# Side-chain changes in a minibinder directed at BUB1

## Sequences and site

Target, BUB1: MFEAHMQSYKGDDPLGEWESYMRWVEENFPENKEYVTTLLEHLMKEFLDKKRYHNDPRFINYCLKFAECNSDLHQFFEFLYNHGIGTQAAPLYVAWAGHLEGQGERQHASAVFRRGIQNQAEPRELLQQQYRWFDSETPPSDAYLERQRFAL

Starting minibinder, 94 residues: SLKGFSPKEAALVEKFDKDYAGITMKERRILLKALIRAVKKELKEIGDEELYARVEKYEKKVNNPSFFSSGGKNSLLIFVMAVNLSELYFKLNQ

Predicted structure:
Amino acid sequence: MFEAHMQSYKGDDPLGEWESYMRWVEENFPENKEYVTTLLEHLMKEFLDKKRYHNDPRFINYCLKFAECNSDLHQFFEFLYNHGIGTQAAPLYVAWAGHLEGQGERQHASAVFRRGIQNQAEPRELLQQQYRWFDSETPPSDAYLERQRFAL
Amino acid sequence: SLKGFSPKEAALVEKFDKDYAGITMKERRILLKALIRAVKKELKEIGDEELYARVEKYEKKVNNPSFFSSGGKNSLLIFVMAVNLSELYFKLNQ
């Protein structure tokens, strides 16, 4: 039903249609994680070739939601980066560095933060603050919890 | 005009382009095996040993049936492999 709707959709914001549907599914079927994963796979495939969305915060949020459902995240973050997906979005680098930090790859995590700063990823304040807390001996617990989502 | 695929395999390659989420895990294994076979043949013909070896690492995972039956734990990696192999296949057959 929704897939057929998107095939005939002629509006200017297909991601907005996906967002509306995903919110409805999560509100009405919150325990059906397999179906949500299936929808995220479809969303990822549909937008892989849509360059204008590759740094859209909504799309990056769905990419990161897909990552939460899975393991082996290093290959996924490299895949996103190599496709230009999220390269100007601070949340990509925060999630990527958090995963590396959880794997004990602290120097690599630092390099990922620096890469995001060099690419001027937005919001810049988020990335810079997370990098400062990453470097510090006593970061606030909420900053630490954001990175821990991807620490597997 | 999909070079190197049976009719069933070609249909899966086309379905991957249009509706990946509609492909079962059994079908994803068939799809990945077909793509690996096709790209390995082309890479051997042009002599790209480095990329050939990278594809062989994918093949090792794909040849393990439990990779596809782990309760969805490998769905993300299966997706990444399918996209990377498909992109490579079409680049090699331009």

The site was a largely helical surface of BUB1, where nonpolar M44, L48, F66, F76 and F79 were bordered by polar E41, H42, K45, N70, Q75 and H83. Binder helix 4 lay across it, presenting L76, L77, F79, V80, V83, N84 and E87. Binder F16, Y20 and A21 rested along the border, and binder D17 and R28 formed salt bridges with target K45 and E41, respectively.

All structures, and every judgment of stronger, weaker or unchanged binding, came from computation rather than measurement. Each variant was made from and compared with the parent, meaning the best design up to that point.

## Helix 4 and the surrounding positions

A21→Y/R28→L/F79→H on BUB1: probable impairment, and a large one. In the parent, binder loop residue A21 rested on target H42, R28 in helix 2 paired with target E41, and binder F79 lay against target M44, K45, F66 and F79. The variant could not be placed reliably on the target. Crowding at the loop, loss of the salt bridge or a more polar ring among nonpolar neighbours could each have contributed.

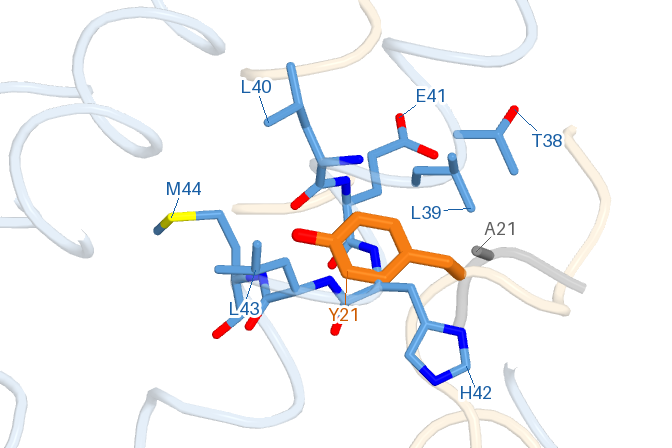
A21→Y laid onto the parent's pose near target T38, E41 and H42, with the old side chain gray, the new one orange and target residues blue. The close-ups each come from a single predicted structure, whose polar contacts are dashed; only those that persist from model to model count as bonds in the text.

Once L76→Y was made, the binder was predicted to grip BUB1 far more loosely than the parent did. The leucine had nestled against target F66, A67, N70 and F76, with a backbone hydrogen bond to N70. Tyrosine yielded no dependable model of the complex, suggesting that this pocket could not take a long, rigid ring with a polar tip. The starting design remained the parent.

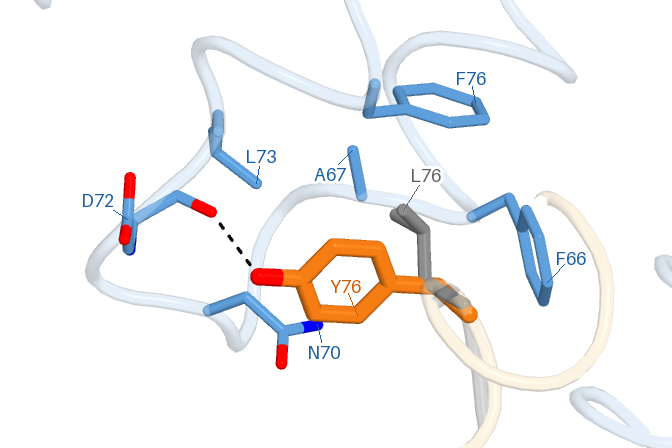
L76→Y among target F66, A67, N70 and F76.

Put simply, D17→N/Y58→S/L76→V made the binder stick more tightly in the prediction. Binder V76 kept target F66, N70 and F76 as neighbours but gave up A67 and the backbone hydrogen bond. In helix 1, N17 only grazed target K45, the former salt-bridge partner, while position 58 in helix 3 had no lasting contact before or after. The shorter valine may have seated more easily, although no single change could be credited. All three were carried forward.

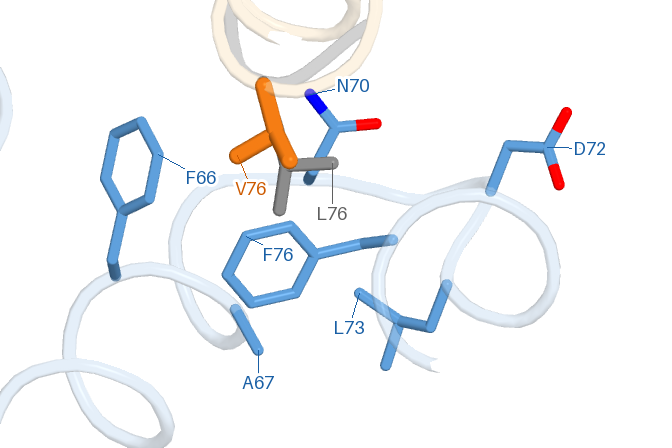
L76→V beside target F66, A67, N70 and F76.

R28→N/K73→Y/V83→F on BUB1: probable severe impairment. The variant, which had no credible bound arrangement, lacked the arginine that paired with target E41. It also placed aromatic rings where binder V83 had fitted against target L48 and F79, and where the loop lysine had skimmed target C69, N70 and S71. Lost charge pairing and excess bulk were both plausible causes.

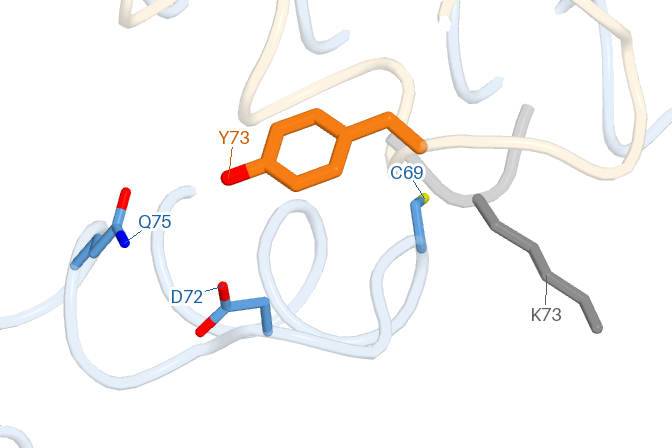
K73→Y overlaid on the parent's pose, with target C69, D72 and Q75.

With K61→S/V76→Q/F79→L in place, the binder was expected to hold BUB1 much more loosely than the parent did. Binder K61 had only brushed target Q75, whereas binder V76 and F79 both leaned on target F66 and its neighbours. No reliable complex emerged. A polar amide at 76 and the loss of the ring at 79 seemed the likelier causes, but their effects were not separated.

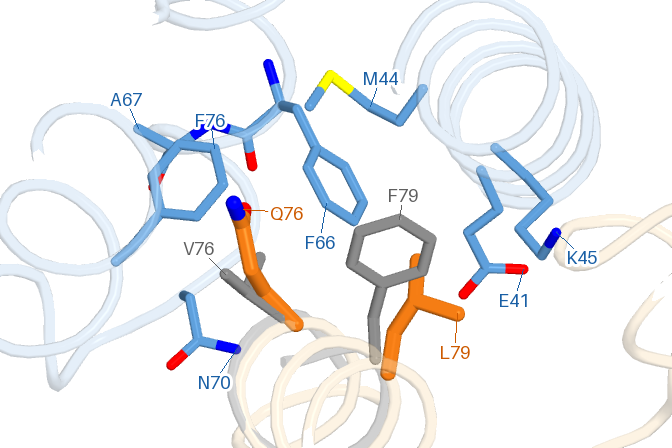
V76→Q/F79→L superposed on the parent's pose, near target M44, K45, F66, N70 and F76.

In short, V76→E made the binder stick far less tightly, as computed. Valine had sat against target F66, N70 and F76, and with glutamate the binder could no longer be positioned with confidence. Burying a carboxylate strips it of water, a cost that these uncharged neighbours probably could not repay. Valine was retained.

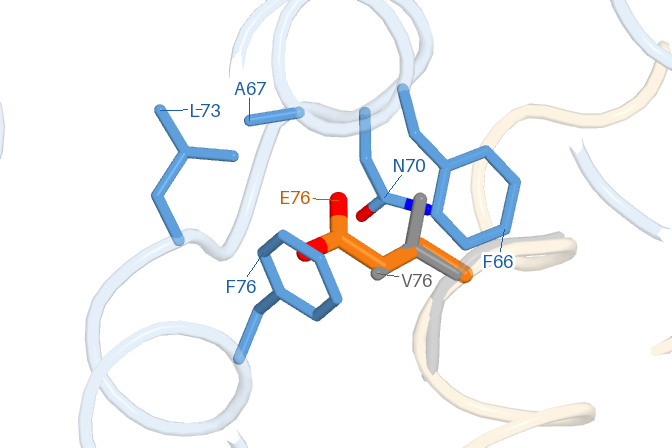
V76→E laid onto the parent's pose among target F66, N70, L73 and F76.

## The polar border and outlying positions

S75→R on BUB1: probable improvement. In the parent, this serine in helix 4 made only glancing contact with target T37, E41, C69 and N70. Arginine lay along target T37, hydrogen-bonded to T38 and formed a salt bridge with E41. Its length and positive charge apparently let it engage a polar patch that serine could hardly reach. This variant became the parent.

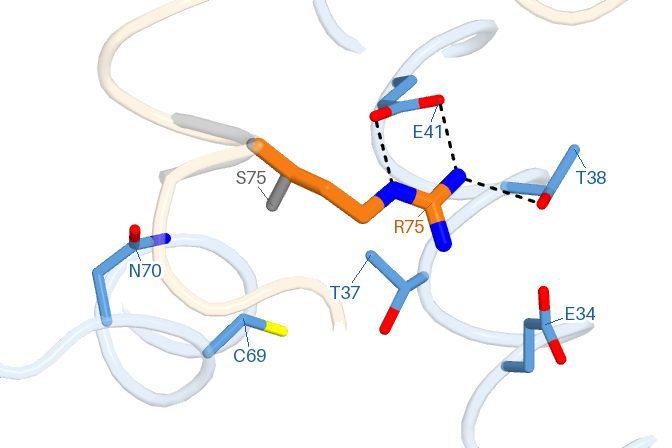
S75→R with target E34, T37, T38 and E41.

Once R54→K was made, the binder was predicted to grip about as tightly as the parent did. Neither side chain at this helix 3 position made steady contact with BUB1. A neutral result was consistent with exchanging one positive residue for another away from the interface, and the change was not kept.

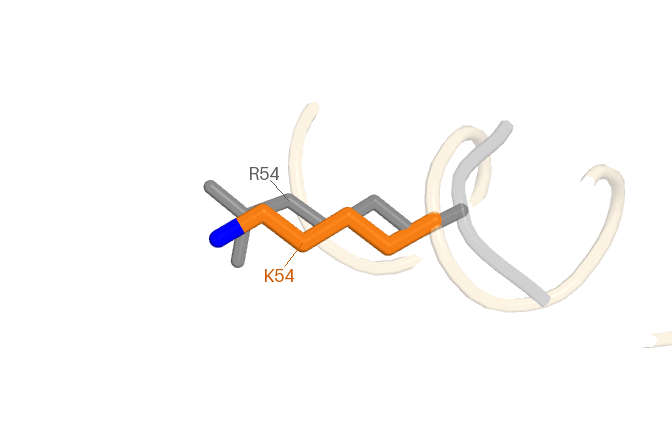
R54→K, with no target residue close enough to be drawn.

Put simply, I23→L tightened the modelled binding. Neither isomer at this loop position touched the target consistently, but contacts appeared elsewhere: binder A21 met target E41, and binder F79 reached target L48. Moving the side-chain branch may have let the loop settle differently, though these contacts were not shown to cause the gain. L23 was carried forward.

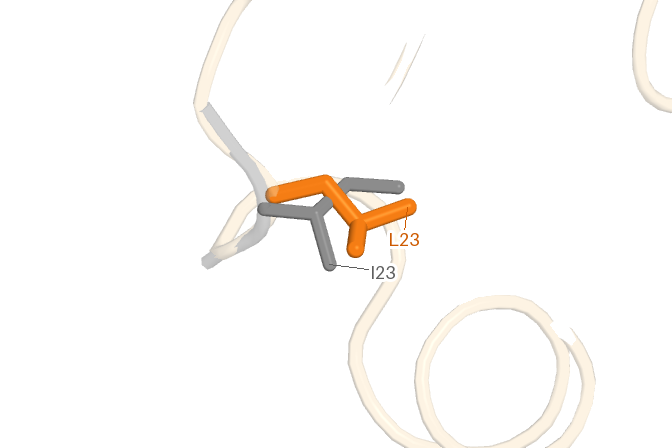
I23→L, with no target residue within drawing range.

## The nonpolar patch and its flanks

V76→S/F79→Y/N84→V on BUB1: probable heavy impairment. In the parent, binder V76 and F79 together covered a stretch including target M44, L48, F66 and F76, and binder N84 rested on target F79. The variant gave no trustworthy bound structure. Serine and tyrosine each brought a hydroxyl to a largely nonpolar surface, which may have been costly, although a contribution from V84 could not be excluded.

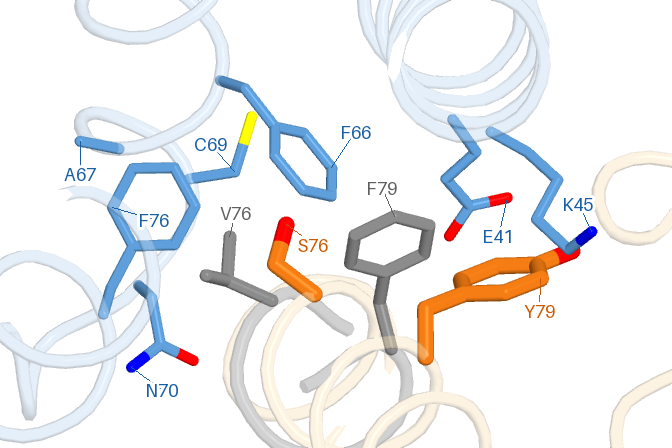
V76→S/F79→Y overlaid on the parent's pose, with target E41, K45, F66, N70 and F76.

After F16→Y, the binder was expected to hold BUB1 about as firmly as the parent did. Both rings at this helix 1 position lay against target K45, and tyrosine added a hydrogen bond involving the backbone. Such a bond at the border may merely replace one with water, which would explain the lack of benefit. F16 was retained.

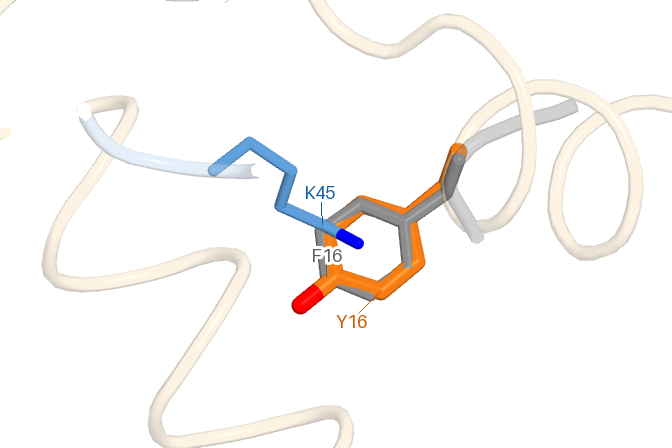
F16→Y next to target K45.

In plain terms, K61→Q left the binder sticking much as before in the prediction. The faint contact between this helix 3 residue and target Q75 disappeared, as did those of binder A21 with target T38 and binder F79 with target L48. These contacts therefore appeared to count for little on their own. The parent was unchanged.

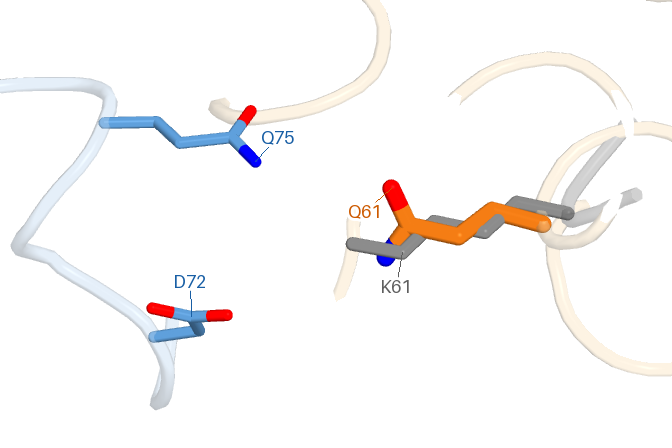
K61→Q near target D72 and Q75.

## The loops and both ends of helix 4

N74→I on BUB1: probable impairment. The asparagine, in the loop before helix 4, had only grazed target N70. In the variant, binder I74, R75 and V76 all made backbone hydrogen bonds to N70. The contacts did not explain the outcome, but they showed that added hydrogen bonds need not mean a better design. N74 stayed.

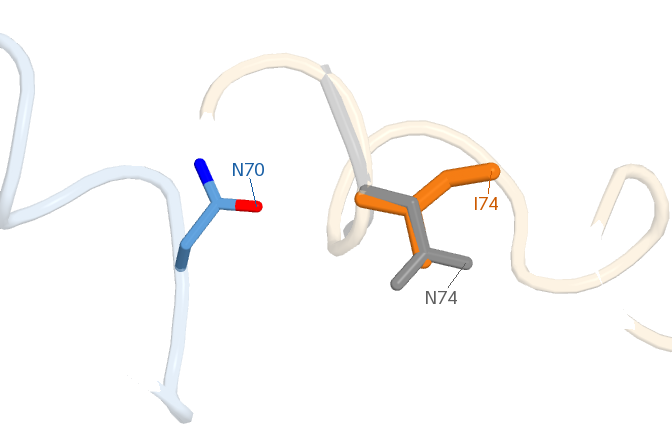
N74→I beside target N70.

Once R75→P was made, the computed grip was looser than the parent's. Proline still touched target T37 but lost the hydrogen bond to T38 and the salt bridge with E41, and binder F79 slipped off target L48. Since serine had also fared worse than arginine, the polar contacts were the likely source of arginine's advantage. R75 was kept.

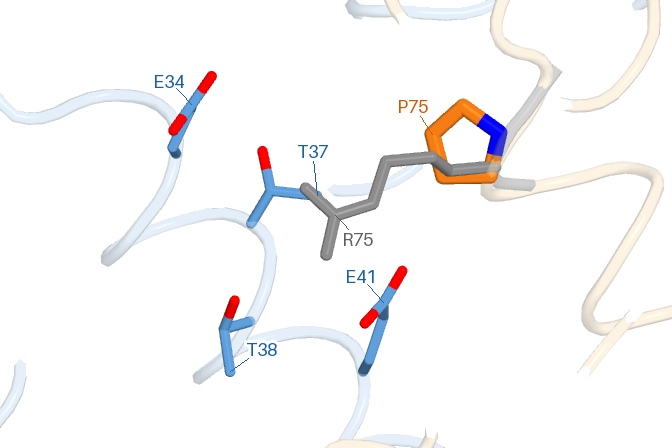
R75→P with target E34, T37, T38 and E41.

Put simply, A21→R/K73→E/E87→D made the binder stick much less tightly, as modelled. Binder A21 had lain against target T38, E41 and H42, whereas arginine instead formed a salt bridge with target E3. The shorter D87 lost the hydrogen bond to target H83 and scarcely reached it, position 73 remained marginal, and binder F79 lost target L48. The new salt bridge evidently did not offset the rest, though the loss could not be assigned to one change.

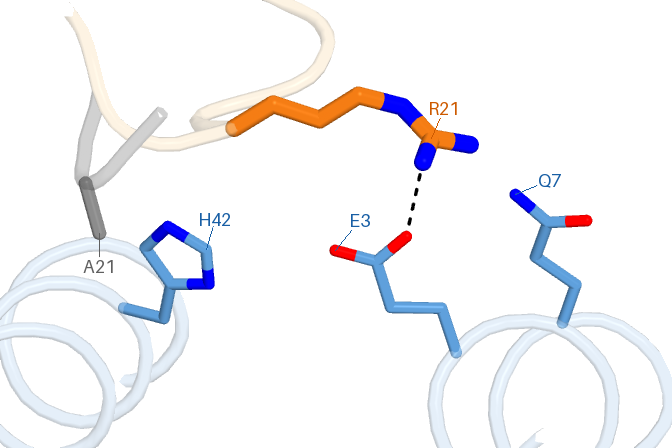
A21→R near target E3, Q7 and H42, with the parent laid onto the variant's pose.

## The target-facing side of helix 4

V83→K on BUB1: probable impairment by a wide margin. Valine had fitted against target L48 and F79, and the lysine variant had no convincing placement. A long, charged side chain was presumably a poor match for these nonpolar partners. The earlier variant containing F83 was also consistent with a preference for a compact residue, although it carried other changes.

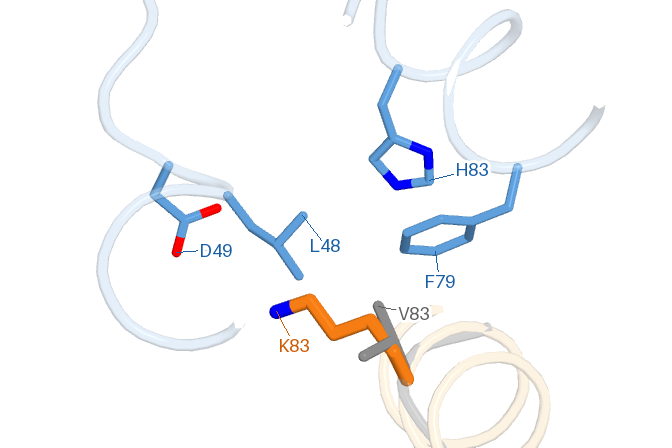
V83→K among target L48, D49, F79 and H83.

With F79→K made, the binder was predicted to grip far more loosely than the parent did. The ring had spanned target M44, K45, L48, F66 and F79, and its replacement left the complex unresolved. Lysine offered no broad nonpolar face and would have brought a positive charge near target K45. Histidine, leucine and tyrosine here had also appeared in much poorer variants, though never alone.

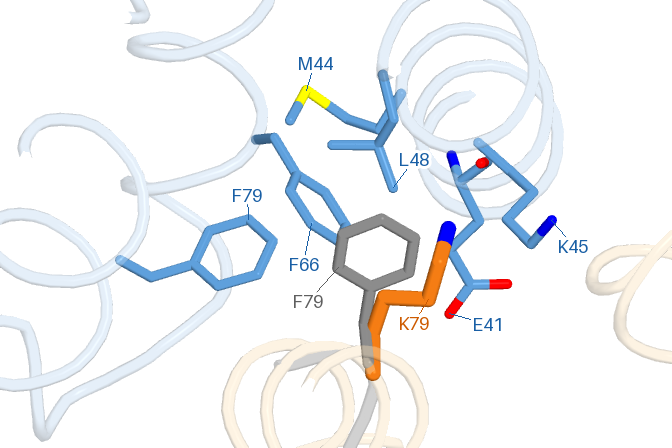
F79→K superposed on the parent's pose, with target M44, K45, L48, F66 and F79.

In short, V76→I weakened the predicted binding. Isoleucine kept the contacts with target F66, N70 and F76 and also reached A67, as the original leucine had. The extra methylene may have overfilled a snug pocket. The decline was smaller than with tyrosine or glutamate, consistent with a site that tolerated larger aliphatic residues but preferred valine. The change was not adopted.

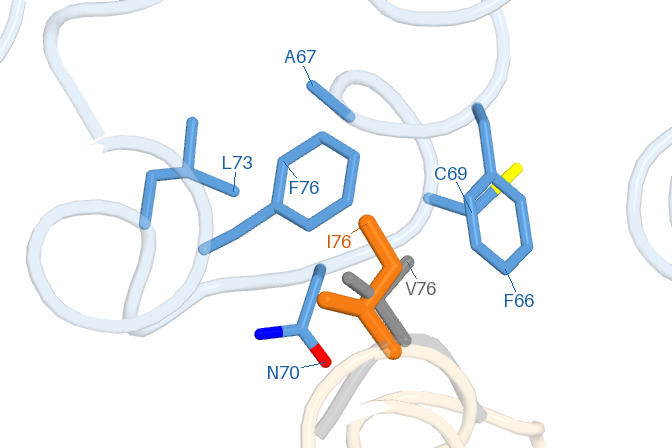
V76→I among target F66, A67, N70 and F76.

## The whole interface

The best design carried D17→N/I23→L/Y58→S/S75→R/L76→V. It was predicted to bind far better than the starting design, and its interface was modelled with confidence.

Final sequence: SLKGFSPKEAALVEKFNKDYAGLTMKERRILLKALIRAVKKELKEIGDEELYARVEKSEKKVNNPSFFSSGGKNRVLIFVMAVNLSELYFKLNQ

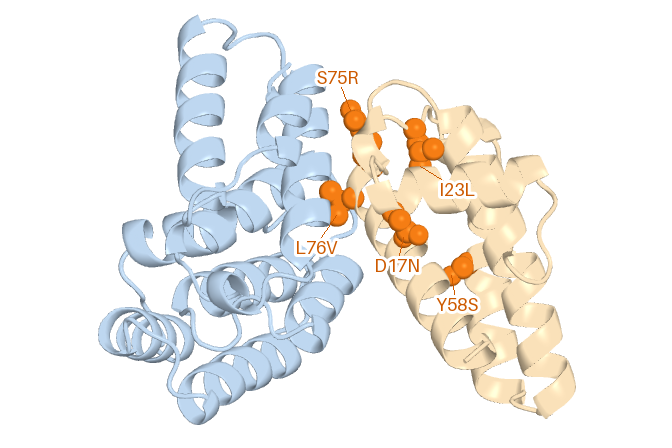
The final complex, with BUB1 pale blue, the binder pale orange and the side chains that differ from the start as orange spheres.

The predictions favored a closely fitted, nonpolar face on binder helix 4. Position 76 was best served by a small hydrophobic residue, valine, against target F66 and F76. No variant did well without phenylalanine at binder position 79, or without valine at 83 against target L48 and F79. Binder L77 and V80 completed this face but were never varied.

At the border, the predictions favored a long, positive side chain at binder position 75, reaching target T38 and E41, and preferred leucine at 23 and asparagine at 74 to isoleucine. Binder A21, R28, N84 and E87 made contacts that seemed worth preserving, although they were changed only in combinations. Positions 16, 54 and 61 accepted mild substitutions without benefit. The things to avoid were charge at 76, 79 or 83, extra bulk at 76, proline at 75 and, less certainly, neutral polar groups facing the nonpolar patch of BUB1.